Student: The target is the probable endoribonuclease MazF5 from Mycobacterium tuberculosis: MTALPARGEVWWCEMAEIGRRPVVVLSRDAAIPRLRRALVAPCTTTIRGLASEVVLEPGSDPIPRRSAVNLDSVESVSVAVLVNRLGRLADIRMRAICTALEVAVDCSR

The starting antibody Fv is: VH: EVQLVQSGAEVKKPGSSVKVSCKASGYDITYDIMHWVRQAPGQGLEWIGEIYTLSGNTKYNQKFKDRATLTVDKSTSTAYMELSSLRSEDTAVYYCARMLMWDYHDDDNVWGQGTLVTVSS VL: DIQMTQSPSSVSASVGDRVTITCKASQSGAIYVAWYQQKPGKSPKLLIYKASGLQSGVPSRFSDSGSGTDFTLTISSLQPEDFATYFCQQHTRYPVTFGGGTKVEIK

Modelled complex:
């Protein structure tokens, strides 16, 4: 039985139409087994420098190459497409991600 | 500099096995996906399979599923491809390759130099 | 499996010529195609990914296009270093598959 993804983890996400890329799991842990889905933000190698992005580094983060977590592209995916776990982000990264998500959804309005 | 360096050429008899090594340098292979591709003399390229370095999980071309085994040794940054029950049509150059292209990026496609495996009696 | 049918199998051309190579996928859908160059005795080298993404160091004379099932690689003005074999590849769906190759030879 494959372990379910948890908040703050980085996973290879594999979808038939777009191939695969690392994503960061955003959902609270309690929601994932109930919904069998997770909110995720994709990692992209096109780094635009937006406040809605968080740059990850291969030497300190569990990713194969430098990329940005793109909070403008959050989506819900089935846990079935999270195919290989890469690791867990440090808490400071997750705080930065939450701040970037607030920017992306304009929480300060 | 990202490099994949493969083991040397091999001559094998039908029915035997071969294990080709692929040592990675210049990047951390821990989080990567390694592919294996072969090319028979004068022919096109044929994908054998891939391995997720961290988990060891594999996907194989169905053609090779019963004879190919992909492994990785993270401590030595070395991937391996073993092909069993060799036949003369398995004579080919075997490549390991980093073929991850999820966005536009120039560093995600690196191939080893190739390993010639000749199967003859 | 998605079969990639590449044509022509070879082309003889002169320096300065425009060369067009095609690949046809056996199935449609959102297929992403990569193009590779391979010189004799060498491993393949990626040229273009996702129809507009030239790899670093690849000259702008290389371009690709396509959608659905039909994909092309164009060399707008052939140079001496471009004489090689070219392959298309799809990796959107398993298994990863390649075209049969197009050998570009000097006329």
């Amino acid at each position: 039985m494959t372990a379910l993804p948890a908040r703050g983890e980085v996973w290879w996400c594999e979808m038939a139409e777009i191939g695969r890329r690392p994503v960061v799991v955003l959902s609270r842990d309690a929601a994932i087994p109930r919904l069998r889905r997770a909110l995720v933000a994709p990692c992209t190698t096109t780094i635009r420098g937006l406040a809605s992005e968080v740059v990850l580094e291969p030497g300190s983060d569990p990713i194969p190459r430098r990329s940005a977590v793109n909070l403008d592209s959050v989506e819900s995916v089935s846990v079935a497409v999270l195919v290989n776990r890469l690791g867990r982000l440090a808490d400071i990264r997750m705080r930065a991600i939450c701040t970037a998500l607030e920017v992306a959804v304009d929480c300060s309005r | 500099e990202v490099q994949l360096v493969q083991s040397g050429a091999e001559v094998k008899k039908p029915g035997s096995s071969v294990k080709v090594s692929c040592k990675a340098s210049g990047y951390d292979i821990t989080y990567d996906i390694m592919h294996w591709v072969r090319q028979a003399p004068g022919q096109g390229l044929e994908w054998i399979g891939e391995i997720y370095t961290l988990s060891g999980n594999t996907k194989y071309n169905q053609k090779f599923k019963d004879r190919a085994t992909l492994t990785v040794d993270k401590s030595t940054s070395t991937a391996y491809m073993e092909l069993s029950s060799l036949r003369s049509e398995d004579t080919a150059v075997y490549y390991c390759a980093r073929m991850l292209m999820w966005d536009y990026h120039d560093d995600d496609n690196v191939w080893g130099q190739g390993t010639l495996v000749t199967v003859s009696s | 499996d998605i079969q990639m049918t590449q044509s022509p199998s070879s082309v003889s051309a002169s320096v300065g010529d425009r060369v067009t190579i095609t690949c046809k996928a056996s199935q449609s859908g959102a297929i992403y195609v990569a193009w590779y160059q391979q010189k004799p005795g060498k491993s393949p080298k990626l040229l273009i990914y996702k129809a507009s993404g030239l790899q670093s160091g690849v000259p702008s004379r290389f371009s690709d296009s396509g959608s659905g099932t039909d994909f092309t690689l164009t060399i707008s003005s052939l140079q001496p270093e471009d004489f090689a074999t070219y392959f298309c590849q799809q990796h959107t769906r398993y298994p990863v598959t390649f075209g049969g190759g197009t050998k570009v030879e000097i006329k």

Tutor: Every structure and binding effect discussed here is inferred by computation, not observed.

Student: Numbering each chain sequentially, what does the first step, heavy S55N/D108E, do?

Tutor: Predicted affinity falls. Heavy Asn55 still hydrogen-bonds to target Asn84, and heavy Glu108 keeps the salt bridge to target Arg65. Other links disappear, including heavy Asn57 to target Asn84 and heavy Asp103 to target Arg21. The longer side chains may unsettle their neighbours, but neither swap can be blamed alone. Both are dropped.

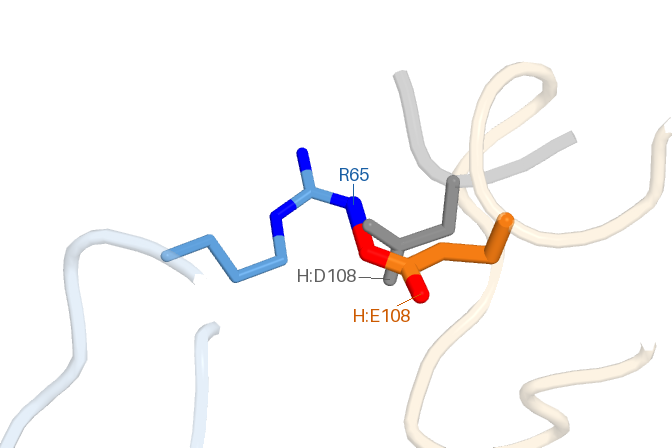
Heavy D108E beside target Arg65, with the old side chain gray, the new one orange and the target blue. Here and below, any dashes link polar atoms that lie close in one sampled model; a bond that most other predictions lack is treated as absent in the text.

Student: What about light G29H?

Tutor: It is predicted to be tolerated, without benefit. Neither glycine nor histidine makes lasting contact with the target, and the starting design stays.

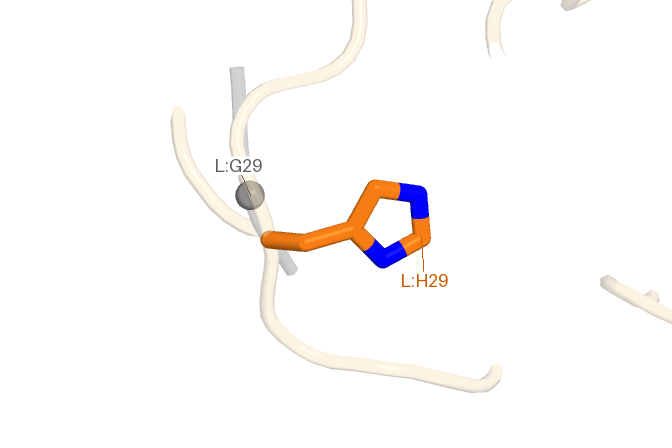
Light G29H, with no target residue close enough to draw.

Student: And heavy Y104P?

Tutor: Predicted affinity rises, making this the best design so far. Neither residue steadily touches the target, but heavy Asp106 gains a salt bridge to target Arg65 as heavy His105 lets go of it. Proline restricts the backbone, so it may hold this loop, CDR-H3, in a useful shape.

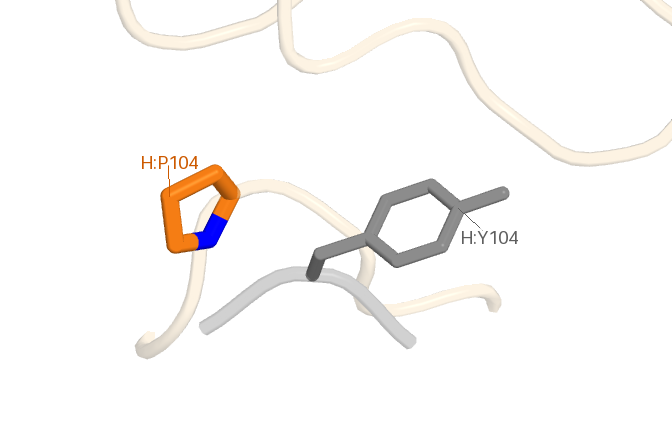
Heavy Y104P, with no target residue in drawing range.

Student: With that proline in place, how does light A30S fare?

Tutor: Predicted affinity is about level. The alanine only grazes target Ala16, while serine rests against it and hydrogen-bonds to target Glu17. A new hydrogen bond may merely replace one to water. The swap is left out.

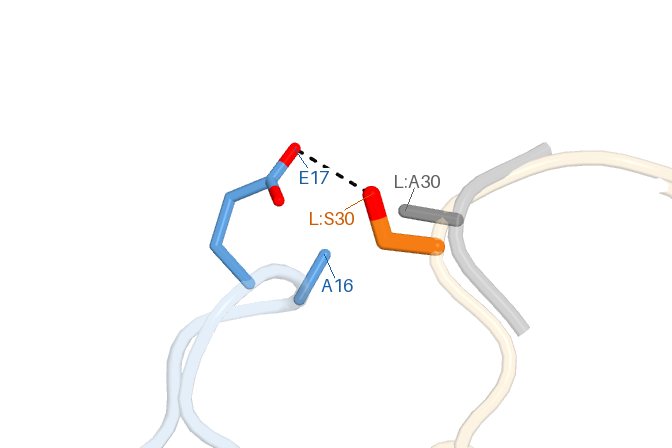
Light A30S with target Ala16 and Glu17.

Student: What happens with heavy D103N?

Tutor: The design is less likely to bind, by the model, so aspartate stays. Asparagine hydrogen-bonds to target Thr45 and Thr46 but gives up the bond to target Thr44 and the salt bridge to target Arg21. Heavy Asp106 also loses its bridge to target Arg65. The cost may lie in this wider rearrangement more than in charge alone.

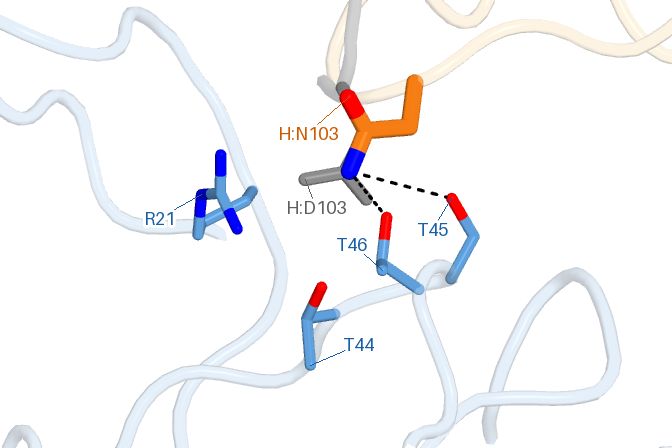
Heavy D103N among target Arg21, Thr44, Thr45 and Thr46.

Student: How about heavy Y52N/W102Y?

Tutor: The pair is predicted to be severely damaging and is discarded. Heavy Tyr52 normally lies against target Trp12 and Asn84, while heavy Trp102 spans a patch including target Arg21, Pro22, Thr45 and Arg65. After the swaps, the model cannot place the antibody reliably, so new contacts are unknown. Lost aromatic surface is a plausible cause, though the two effects cannot be separated.

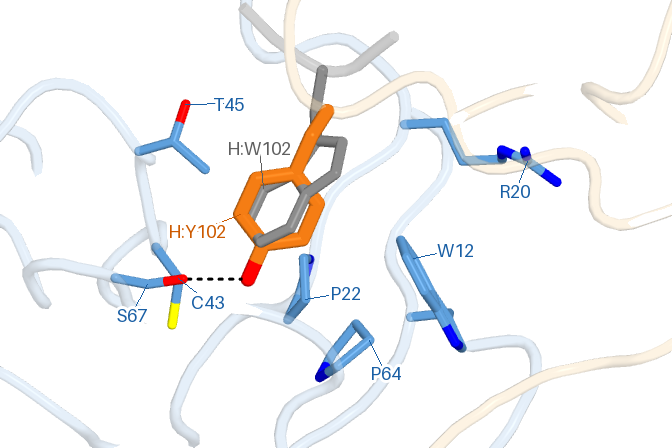
Heavy W102Y with target residues including Trp12, Pro22, Thr45 and Pro64.

Student: What comes of heavy I33F with light V33E?

Tutor: Together they leave predicted affinity much the same, and neither is kept. Heavy Phe33 retains isoleucine's contacts with target Trp12 and Arg20 and also reaches target Asn84, while nearby hydrogen bonds are traded. Light position 33 has no stable target contact either way.

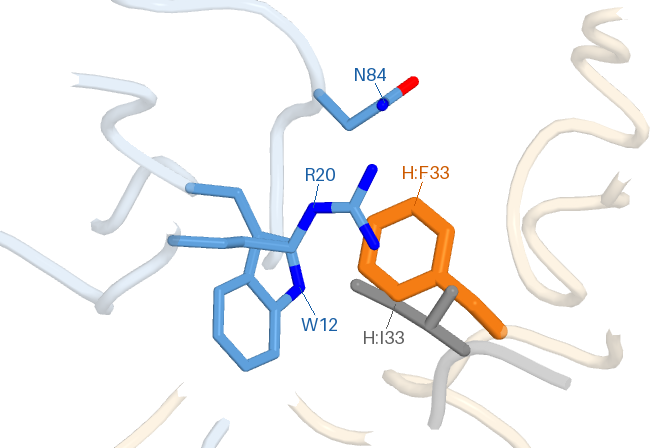
Heavy I33F with target Trp12, Arg20 and Asn84.

Student: And heavy Y31V?

Tutor: Predicted affinity falls sharply, so tyrosine remains. Both residues touch target Pro62, Ile63, Pro64 and Leu86, so the contact partners don't explain the drop. Perhaps short, beta-branched valine covers this hydrophobic patch less fully.

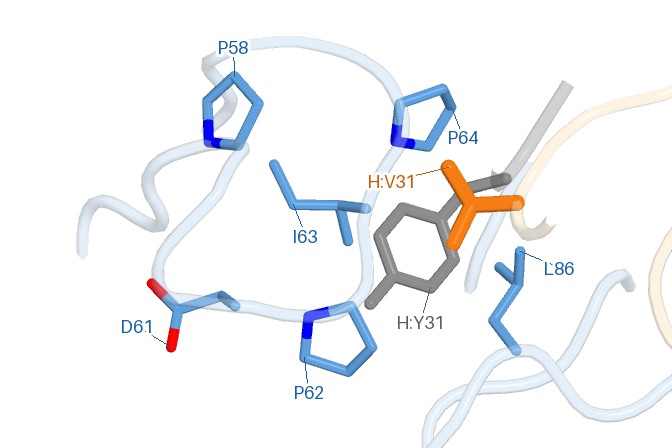
Heavy Y31V with target residues including Pro62, Ile63, Pro64 and Leu86.

Student: What does heavy I33F/T53A give?

Tutor: It is predicted to be slightly advantageous and becomes the best design so far. Heavy Phe33 again reaches target Asn84, and heavy Tyr31 and Tyr52 gain hydrogen bonds to target Trp12 and the Arg85 backbone, respectively. Bonds from heavy Tyr52 to target Arg20 and heavy Ser55 to target Asn84 are lost. Heavy position 53 stays out of steady contact. The same gains appear in the earlier, neutral Phe33 step, so neither swap earns sole credit.

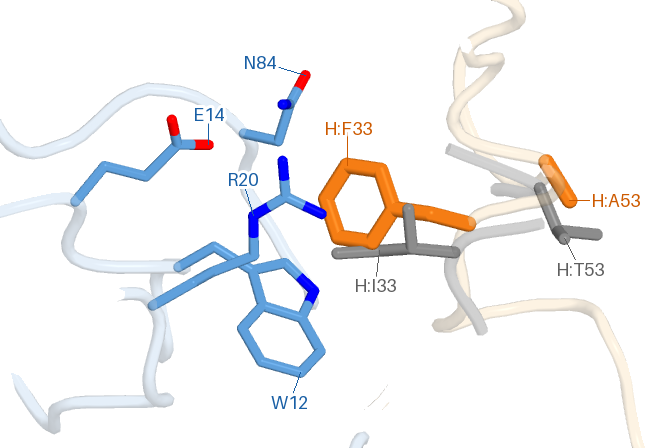
Heavy I33F/T53A with target Trp12, Glu14, Arg20 and Asn84.

Student: From there, what about light T92F?

Tutor: Binding is about as likely as before, by the model. Phenylalanine leans on target Ala16 just as threonine does, and its larger ring finds no additional partner. Threonine stays.

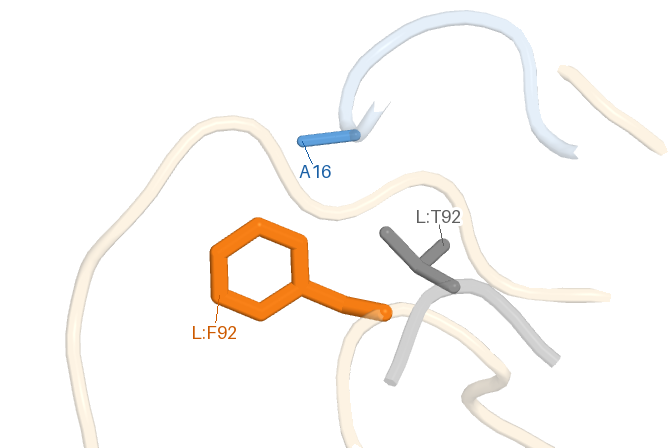
Light T92F beside target Ala16.

Student: How does light Y94E do?

Tutor: Predicted affinity hardly moves, and the swap is set aside. A hydrogen bond to target Arg20 becomes a salt bridge, but the new carboxylate also sits near target Glu14. Attraction and repulsion may cancel.

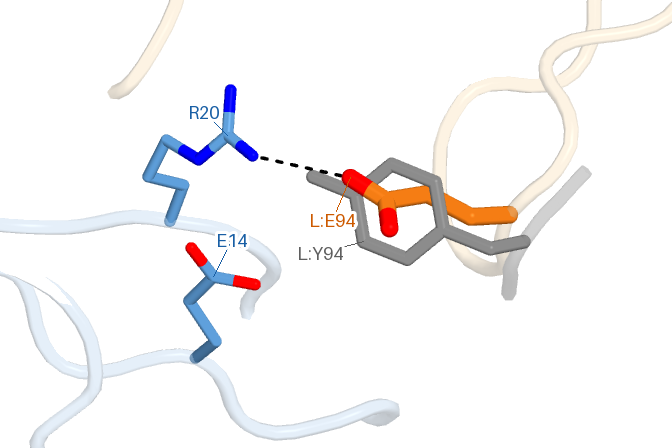
Light Y94E with target Glu14 and Arg20.

Student: And light H91K?

Tutor: That is predicted to be neutral. Histidine only brushes target Arg20 and lysine finds no lasting partner, so there is probably little to lose. Histidine is retained.

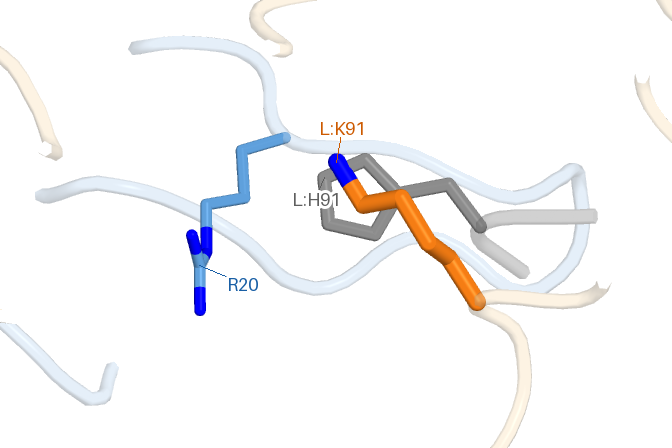
Light H91K near target Arg20.

Student: What if heavy D108E comes with light Y94D?

Tutor: The combination is predicted to be tolerated, though it isn't adopted. Heavy Glu108 preserves the salt bridge to target Arg65, while light Asp94 loses tyrosine's hydrogen bond to target Arg20. This suggests that either acid can serve at heavy 108 and that the light-chain bond is dispensable.

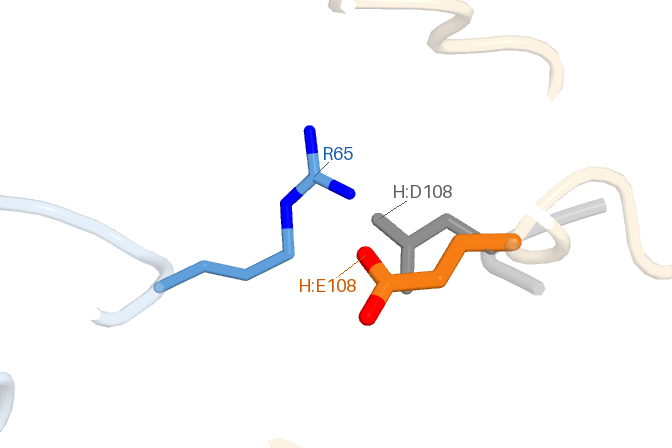
Heavy D108E next to target Arg65.

Student: What does heavy Y31L do?

Tutor: Predicted affinity holds roughly steady, and tyrosine stays. Leucine loses target Pro64 but still covers target Pro62, Ile63 and Leu86. Compared with valine, tested on an earlier design, this suggests that reach matters more here than an aromatic ring.

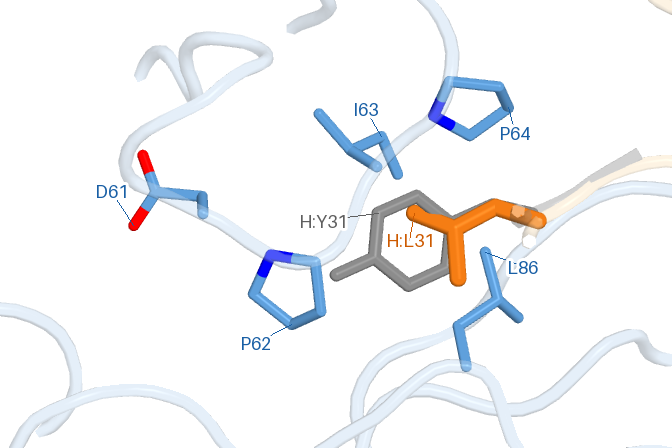
Heavy Y31L with target Asp61, Pro62, Ile63, Pro64 and Leu86.

Student: How about heavy Y52L/D106Y?

Tutor: This step is predicted to be damaging and is dropped. Heavy Leu52 still meets target Trp12 and Asn84 and adds target Leu86, but loses the packing and backbone hydrogen bond at target Arg85. Heavy Tyr106 gives up aspartate's links to target Arg65 and Thr45. Either loss, or both, could be responsible.

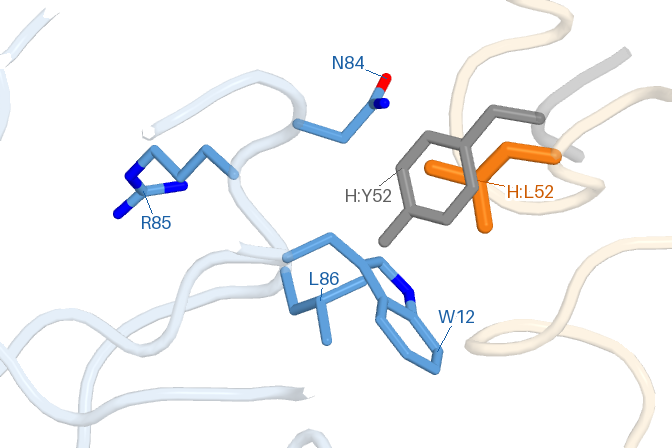
Heavy Y52L with target Trp12, Asn84, Arg85 and Leu86.

Student: And heavy D103Q?

Tutor: Predicted affinity is essentially unchanged, so aspartate remains. Glutamine loses the salt bridge to target Arg21 but hydrogen-bonds to target Thr44 and Thr45. Charge therefore looks optional. Glutamine's extra length may allow a fit that asparagine misses, although the surrounding designs differ.

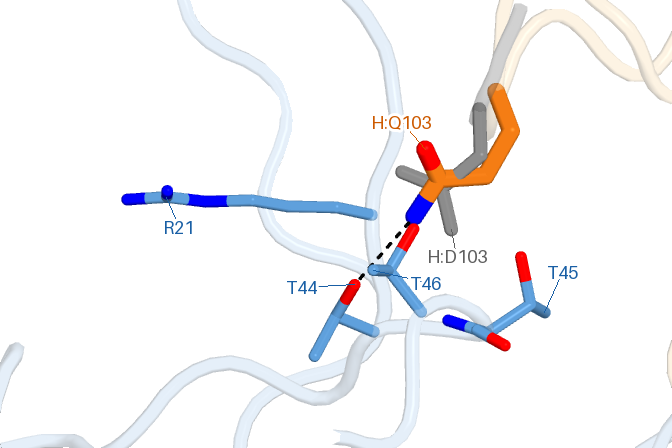
Heavy D103Q among target Arg21, Thr44, Thr45 and Thr46.

Student: What happens with light P95T?

Tutor: The antibody is more likely to bind, by the model, and this becomes the best design so far. Neither residue holds a target contact itself. Elsewhere, target Glu14 gains a salt bridge from heavy Lys59 and packing from light Ile31, while some CDR-H3 contacts lapse. That bridge also appears in neutral steps, so it is unlikely to be the whole explanation. Removing proline may let the light-chain loops settle differently.

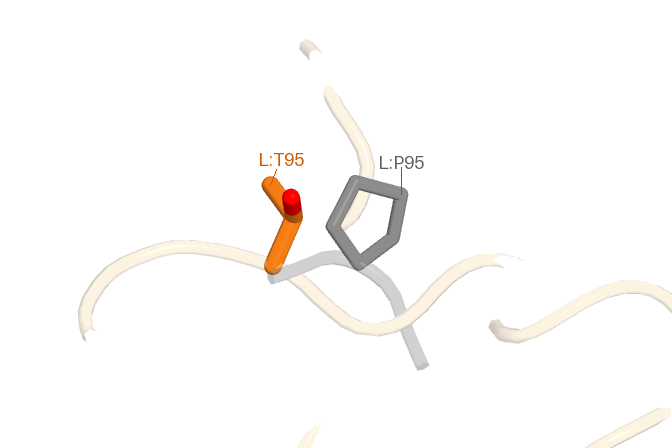
Light P95T, with no target residue near enough to show.

Student: On that design, what does heavy F33Y/D103Q do?

Tutor: The pair is predicted to be tolerated, with no gain, and is not carried forward. Heavy Tyr33 stays against target Trp12 and Arg20 and hydrogen-bonds to target Asn84. Heavy Gln103 trades the bridge to target Arg21 for further contacts with target Thr44, Thr45 and Arg65, apparently an even exchange.

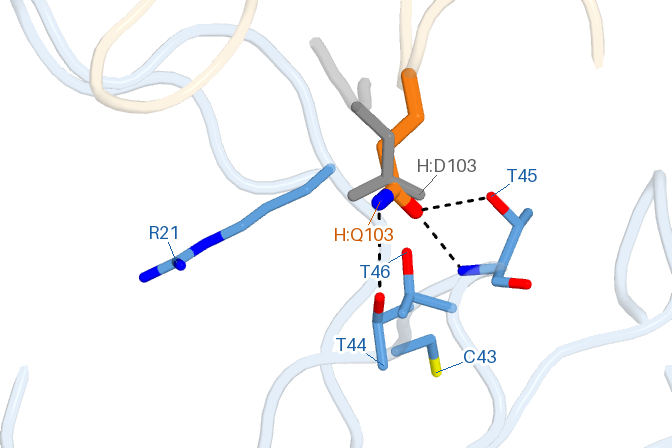
Heavy D103Q with target Arg21, Cys43, Thr44, Thr45 and Thr46.

Student: Which design is best overall?

Tutor: The one carrying heavy I33F/T53A/Y104P and light P95T. Its predicted affinity is far above the start's, and its interface is modelled with confidence. Its sequence is: VH: EVQLVQSGAEVKKPGSSVKVSCKASGYDITYDFMHWVRQAPGQGLEWIGEIYALSGNTKYNQKFKDRATLTVDKSTSTAYMELSSLRSEDTAVYYCARMLMWDPHDDDNVWGQGTLVTVSS VL: DIQMTQSPSSVSASVGDRVTITCKASQSGAIYVAWYQQKPGKSPKLLIYKASGLQSGVPSRFSDSGSGTDFTLTISSLQPEDFATYFCQQHTRYTVTFGGGTKVEIK

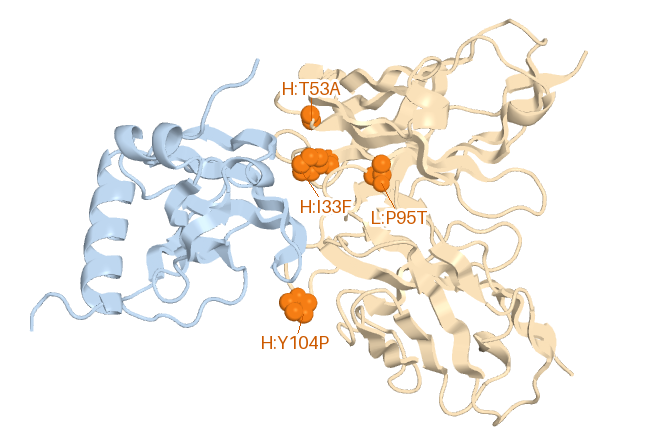
The whole final complex, with the target pale blue, the binder pale orange and side chains that differ from the start as orange spheres.

Student: So what does this target want from a binder?

Tutor: The predictions favor a largely aromatic heavy-chain core. Heavy Phe33, Tyr52, Leu100 and Trp102 gather around target Trp12, with heavy Trp102 extending to target Pro22 and Arg65. Heavy 31 needs a hydrophobic side chain with reach, tyrosine or leucine, for target Pro62, Ile63 and Leu86.

Around that core, they favor acids facing arginines: heavy Glu50 at target Arg20, and aspartate or glutamate at heavy 108 for target Arg65. Heavy 103 takes aspartate or glutamine beside target Thr45. The clearest predicted gains come from proline at heavy 104 and threonine at light 95, which probably act through loop shape.

They argue against valine at heavy 31, asparagine at heavy 103, and the heavy pairs Y52N/W102Y, Y52L/D106Y and S55N/D108E. Extra bulk, charge or hydrogen bonding at the light-chain positions tried brings no predicted benefit.